# Designing a minibinder for a nucleotidyltransferase domain

A proline in a loop, flanked by an isoleucine and followed by a helix bearing histidine and phenylalanine, marked the site on this target, a polymerase beta nucleotidyltransferase domain-containing protein from Desulfuromonadia. Nearby strands offered a mix of leucines and acidic residues. All structures and binding outcomes here were computed, and none was measured in an assay.

Target sequence, possibly one domain of the protein: MIDISPKHLEEVRKILRQQLPHALIWAFGSRVTAKASEGSDLDLVVHSPDDEALPLGRAREAFRDSNLPFTVELLDWATIPEHFRHEILKNYVVIFPSEIPENLAG

Starting binder, 84 residues: PAEQIESLIKKFRLSPEERRTMERLARKFREDPESITVEDVERALRVLARLKAEHEREGKENMALYVGSLMEVLAGAKEEVASR

The binder met the site mainly through helix 1 and helix 4. Helix 4 lay across target L75, I80, P81 and F84, while helix 1 reached target R60, E73 and T79. Each candidate carried script-chosen substitutions in the binder and was compared with the reference, the best design up to that point.

## Q4F+N62S

Q4, in helix 1, rested against target T79 and P81, and N62, in helix 4, against target F28. Replacing both was predicted to weaken binding greatly, and the starting design remained the reference.

The candidate could not be placed reliably on the target. Phenylalanine may have been too bulky beside the target loop, but the two substitutions were not separated.

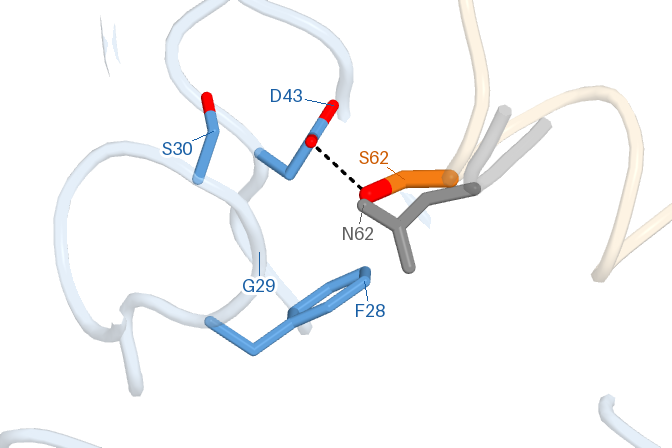
N62S near target F28, G29, S30 and D43, with the old side chain in gray, the new one in orange and target residues in blue. In every panel, a dashed line is a polar contact in that particular model; the text counts only contacts that most of the models share.

## N62Y

This candidate exchanged only N62, the neighbor of target F28, for tyrosine. Computed binding fell steeply, so the substitution was dropped.

The binder shifted, bringing Y62 against target D51, W77 and A78. Binder Q4 left target P81, and binder S7 left target T79. The ring probably did not fit the space asparagine had occupied.

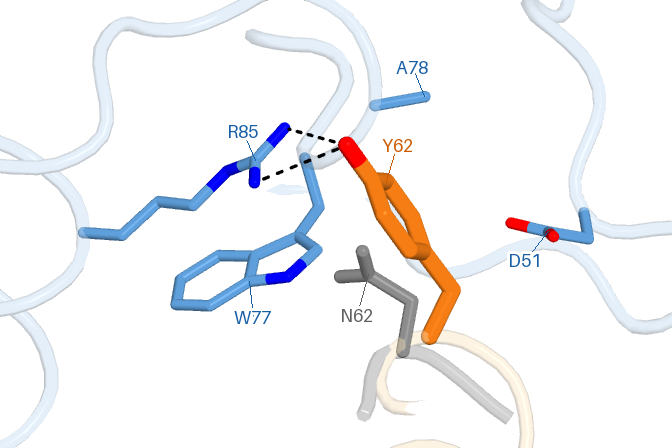
N62Y with target D51, W77, A78 and R85, the old binder laid onto the new pose.

## S7G+K11F

In helix 1, S7 hydrogen-bonded to target T79. K11 formed a salt bridge with target E73 and lay along target L75 and R60, despite sharing the arginine's charge. The pair was predicted to bind far worse and was discarded.

No dependable pose emerged. Phenylalanine cannot form a salt bridge, which may have contributed, although the serine's hydroxyl was removed too.

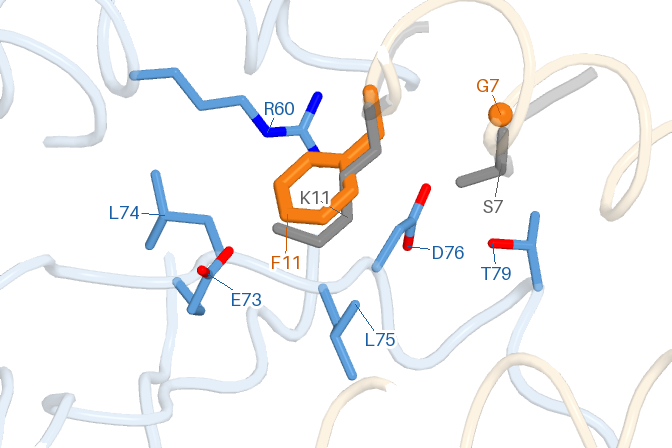
S7G+K11F laid onto the earlier design's pose, near target R60, E73, L75 and T79.

## S7G+E34G

S7 and its hydrogen bond to target T79 were removed again, along with the side chain of E34, a loop residue with no steady target contact. Computed binding went up, and this candidate became the reference.

G7 only grazed target T79, G34 made no lasting contact, and binder loop residue K60 gained a salt bridge with target E73. The contacts did not clearly explain the gain. The serine's hydrogen bond was evidently dispensable, which cast suspicion on K11F in the previous candidate.

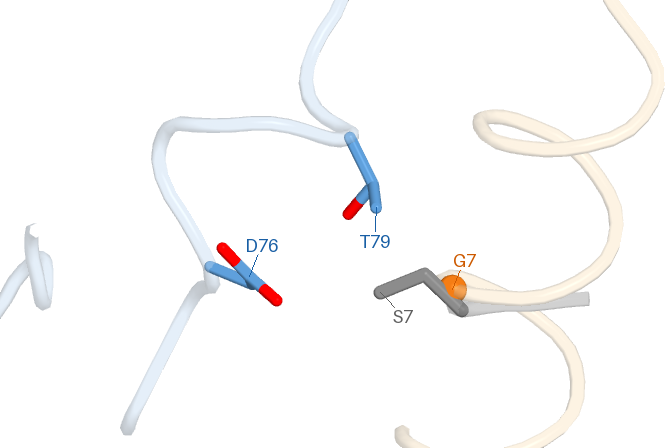
S7G beside target D76 and T79.

## L65N+Y66G

Both residues sat in helix 4, where L65 touched target F84 and Y66 nestled among target L75, I80, P81 and F84. Predicted binding was much weaker after the substitutions, and neither was kept.

The complex no longer had a well-defined arrangement. Stripping out a leucine and an aromatic ring probably left the hydrophobic patch uncovered, and glycine may also have loosened the helix.

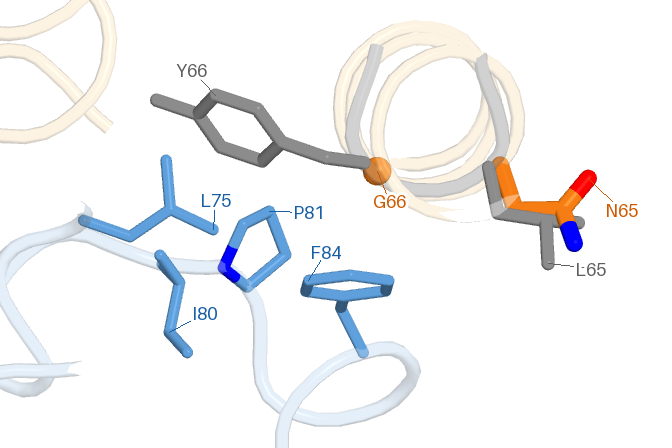
L65N+Y66G laid onto the earlier design's pose, facing target L75, I80, P81 and F84.

## Q4H+K11R

Q4 bordered target T79 and P81. K11 now ran along target R60, E73, L74 and L75, still paired with the glutamate. This combination was predicted to weaken binding sharply, leaving the reference unchanged.

Although arginine preserved the positive charge, the binder's position became uncertain. Either substitution could have been responsible.

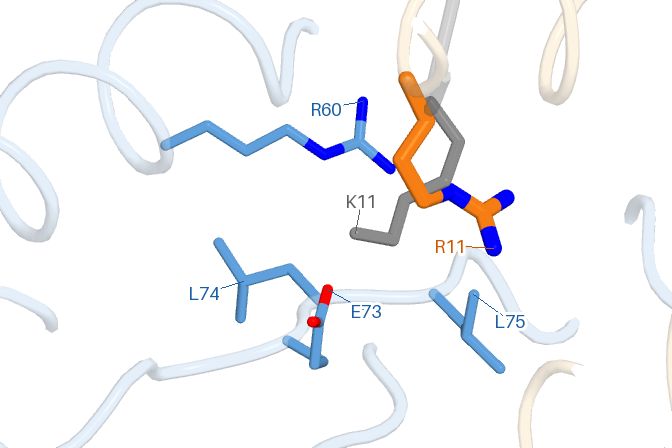
K11R laid onto the earlier design's pose, with target R60, E73, L74 and L75.

## N62S

In the reference, N62 touched target F28 and hydrogen-bonded to target D43. Serine alone was predicted to strengthen binding and was carried forward with S7G+E34G.

S62 gave up target F28 but kept the hydrogen bond and sat snugly against target D43. Elsewhere, binder K60 traded its salt bridge with target D41 for simple contact, binder Q4 left target T79, and binder R13 approached the like-charged target R64. A short hydroxyl side chain may reach the aspartate with less crowding. This made Q4F the likelier problem in the first candidate, though the backgrounds differed.

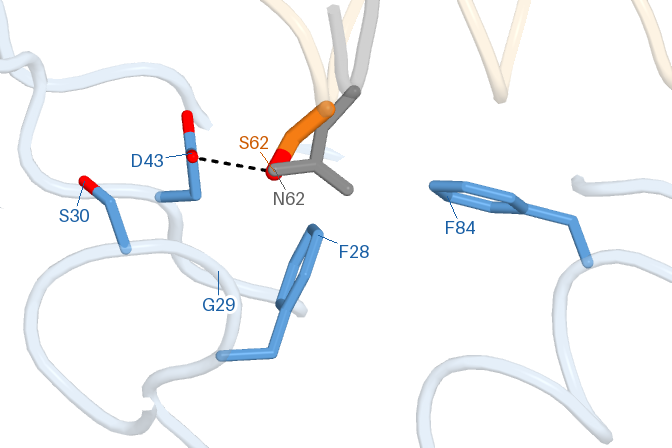
N62S among target F28, G29, S30, D43 and F84.

## K11R

Arginine was now the only substitution, replacing the lysine that bridged to target E73 and touched target R60, L74 and L75. The candidate was predicted to bind much worse and was set aside.

R11 retained the salt bridge and the contact with target L75, but no longer lay closely along target R60, E73 and L74. Binder V73 also lost target P81, and binder S62 fitted less tightly against target D43. Charge alone seemed insufficient, and lysine's slimmer shape probably mattered as well.

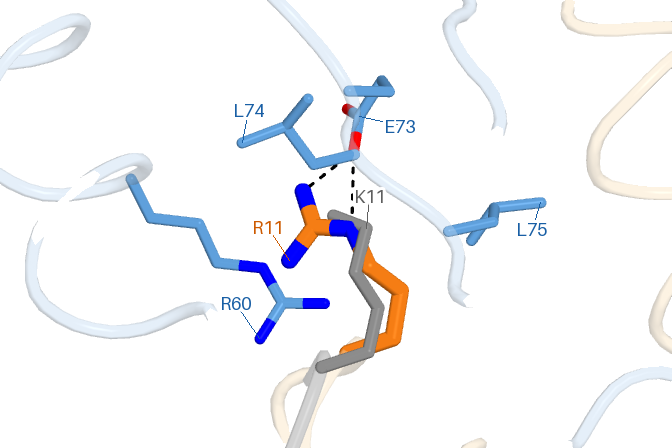
K11R beside target R60, E73, L74 and L75.

## K11Y+M63H

K11 and M63, the latter in helix 4, both contacted target E73 and L75. With rings at both positions, computed binding dropped heavily, and the reference stood.

No trustworthy pose was found. Rigid rings may follow this strand less well than flexible chains, and the lysine's salt bridge was no longer possible.

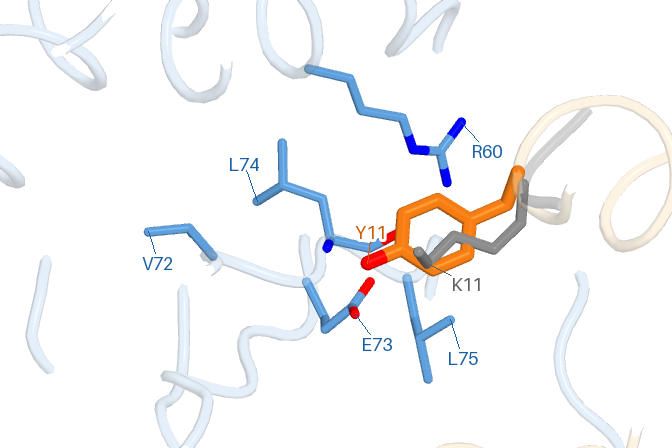
K11Y laid onto the earlier design's pose, near target R60, V72, E73, L74 and L75.

## K11L+S62T

These substitutions replaced the lysine paired with target E73 and the serine bonded to target D43. A large loss of binding was predicted, so both were rejected.

L11 touched only target L75. T62 contacted target F28 and D43 but made no hydrogen bond. Nonpolar contact apparently did not compensate for the polar interactions lost at the two acids, though each position's share was unknown.

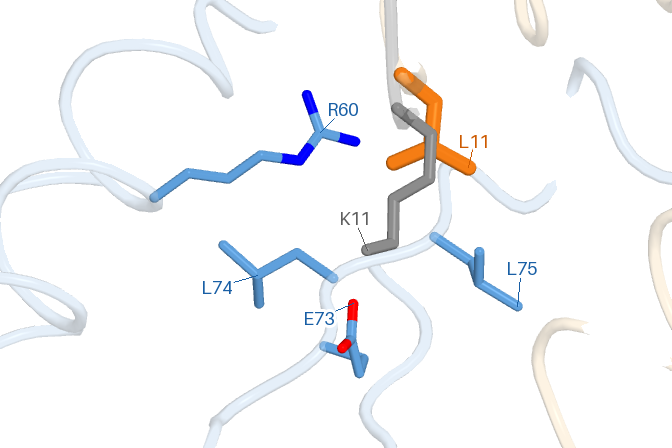
K11L with target R60, E73, L74 and L75.

## M63N

M63, which lay over target E73 and L75, became a shorter, polar asparagine. Computed binding went down substantially, and methionine was retained.

The binder adopted a different pose, with N63 hydrogen-bonding to target D50, including its backbone. Methionine's long nonpolar chain had probably helped to hold helix 4 against the strand.

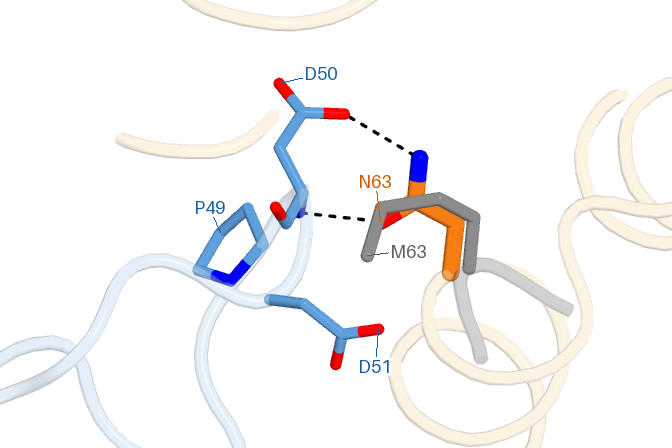
M63N near target P49, D50 and D51, the old binder laid onto the new pose.

## G7P+K11E

G7 lightly brushed target T79, and K11 sat between the opposite charges of target R60 and E73. Proline and glutamate together were predicted to bind far worse and went no further.

P7 pressed against target T79. E11 formed a salt bridge with target R60 but faced the like charge of target E73, and binder S62 lost target D43. Reversing the charge probably exchanged one repulsion for another, while proline may have strained helix 1.

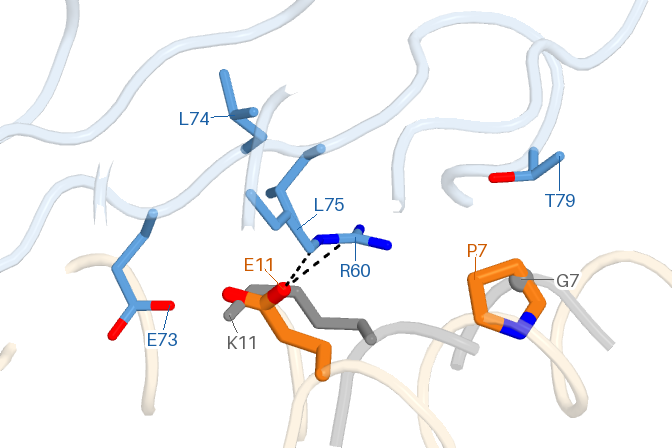
G7P+K11E with target R60, E73, L74, L75 and T79.

## Y66L

Leucine replaced the tyrosine that spanned target L75, I80, P81 and F84. Predicted binding declined markedly, and Y66 stayed in the reference.

L66 kept the other partners but lost target P81, while binder K11 and S62 sat less closely against target E73 and D43, respectively. Aromatic rings stack well on proline, so the tyrosine probably supplied a fit that hydrophobicity alone could not.

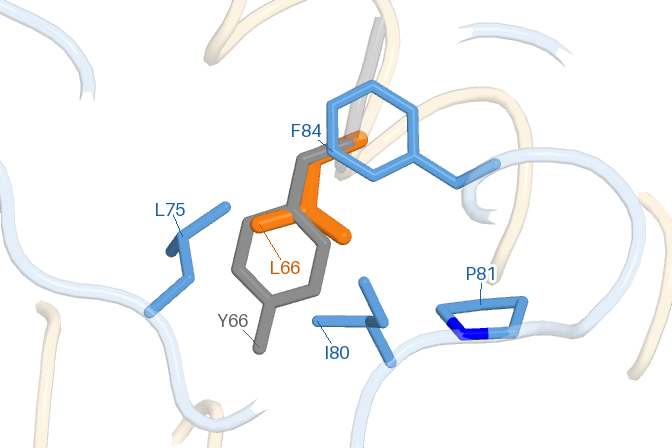
Y66L among target L75, I80, P81 and F84.

## S62L+L65A

On helix 4, S62 hydrogen-bonded to target D43 and L65 leaned on target F84. Enlarging the first and trimming the second was predicted to weaken binding severely, and the candidate was abandoned.

Its placement was unresolved. Leucine cannot hydrogen-bond through its side chain and alanine offers little surface to a phenylalanine, so both may have contributed.

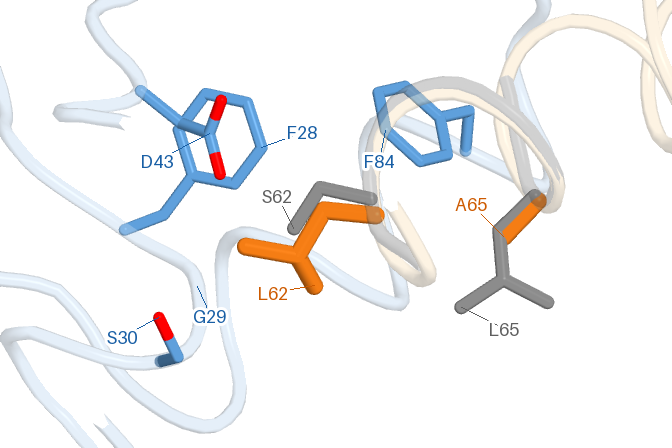
S62L+L65A laid onto the earlier design's pose, near target F28, D43 and F84.

## K11E+K60H

K11 was the salt-bridge partner of target E73, and binder K60, in a loop, lay against target D41. Computed binding was far lower with both replaced, so the lysines were kept.

E11 touched target L75 and again paired with target R60 while sitting close to target E73. H60 scarcely reached target D41. Removing positive charge beside two acids was a plausible cause.

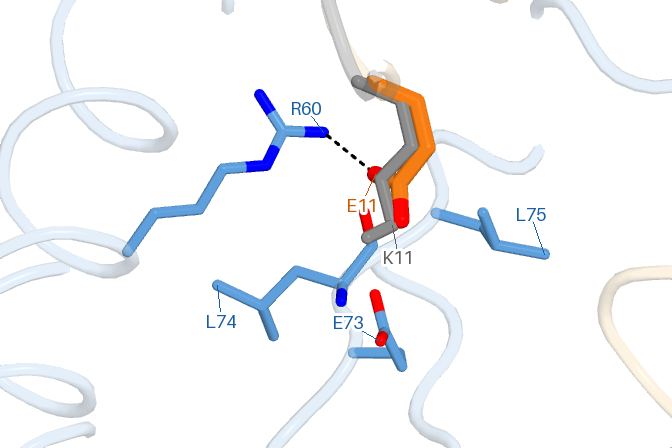
K11E next to target R60, E73, L74 and L75.

## K11H+S69I

K11, with its salt bridge to target E73, was replaced together with S69, a helix 4 residue touching target P81. The result was predicted to bind much worse, and the reference was unchanged.

H11 hydrogen-bonded to target E73 and the backbone of target L74. I69 covered target P81, H83 and F84, and binder L65 reached target E87, while binder V73 left target P81. The new contacts may not have made up for the salt bridge, but neither substitution was isolated.

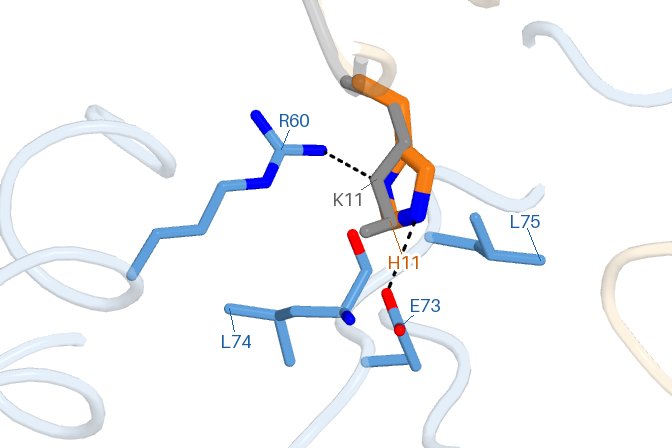
K11H with target R60, E73, L74 and L75.

## E3S+S69T

E3, early in helix 1, only skimmed target A78 and T79, while S69 rested on target P81. This pair was predicted to strengthen binding and became the reference.

S3 remained at the margin of target T79, whereas T69 contacted target P81, H83 and F84. Binder L65 reached target E87 and binder E72 regained a hydrogen bond to target H83, although binder V73 left target P81. Threonine's extra methyl group may have filled space at the start of the target helix. Isoleucine had made the same contacts, but alongside K11H, and a contribution from E3S could not be excluded.

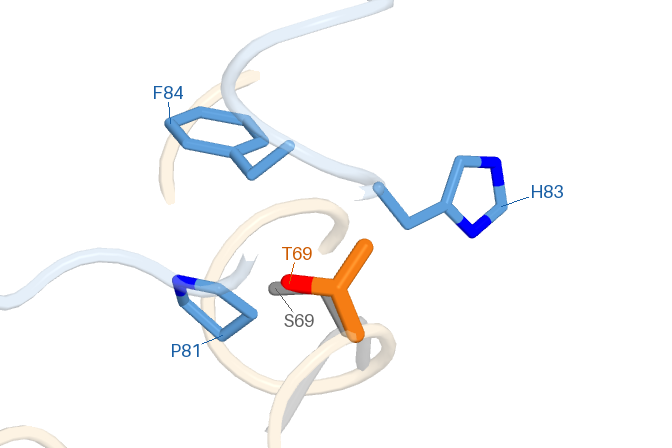
S69T against target P81, H83 and F84.

## The final design

The best design overall carried E3S+S7G+E34G+N62S+S69T. It had a confidently modelled interface and was predicted to bind far better than the starting binder.

Final sequence: PASQIEGLIKKFRLSPEERRTMERLARKFREDPGSITVEDVERALRVLARLKAEHEREGKESMALYVGTLMEVLAGAKEEVASR

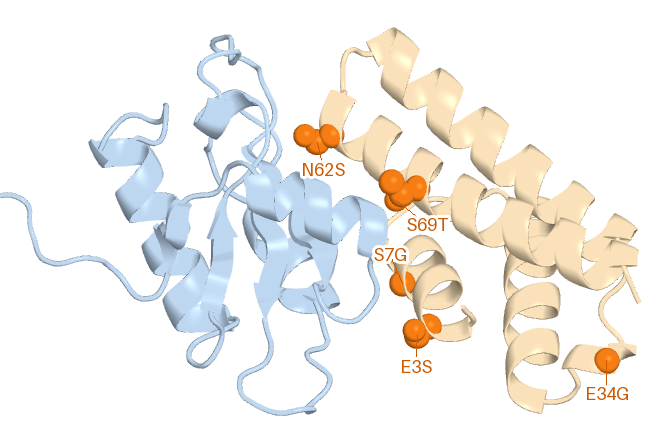
The final complex, with the target in pale blue, the binder in pale orange and side chains that differ from the start as orange spheres.

## What the target wants from a binder

The predictions favored a hydrophobic center on helix 4. Aromatic Y66 covered target L75, I80, P81 and F84, and the long, flexible M63 lay over target E73 and L75. Around them, binder L65 met target F84 and E87, T69 met target P81, H83 and F84, and L70 and Q4 flanked target P81.

At the edges, the predictions favored specific polar partners: lysine at binder position 11 for target E73, a small serine at 62 for target D43, lysine at 60 near target D41, and glutamate at 72 for target H83. The hydrogen bond from position 7 to target T79 was not needed.

The clearest things to avoid, each predicted to weaken binding on its own, were arginine at 11, tyrosine at 62, asparagine at 63 and leucine at 66. Every other replacement of K11, and those of Q4 and L65, also accompanied large computed losses, but only in pairs, so those warnings were less certain.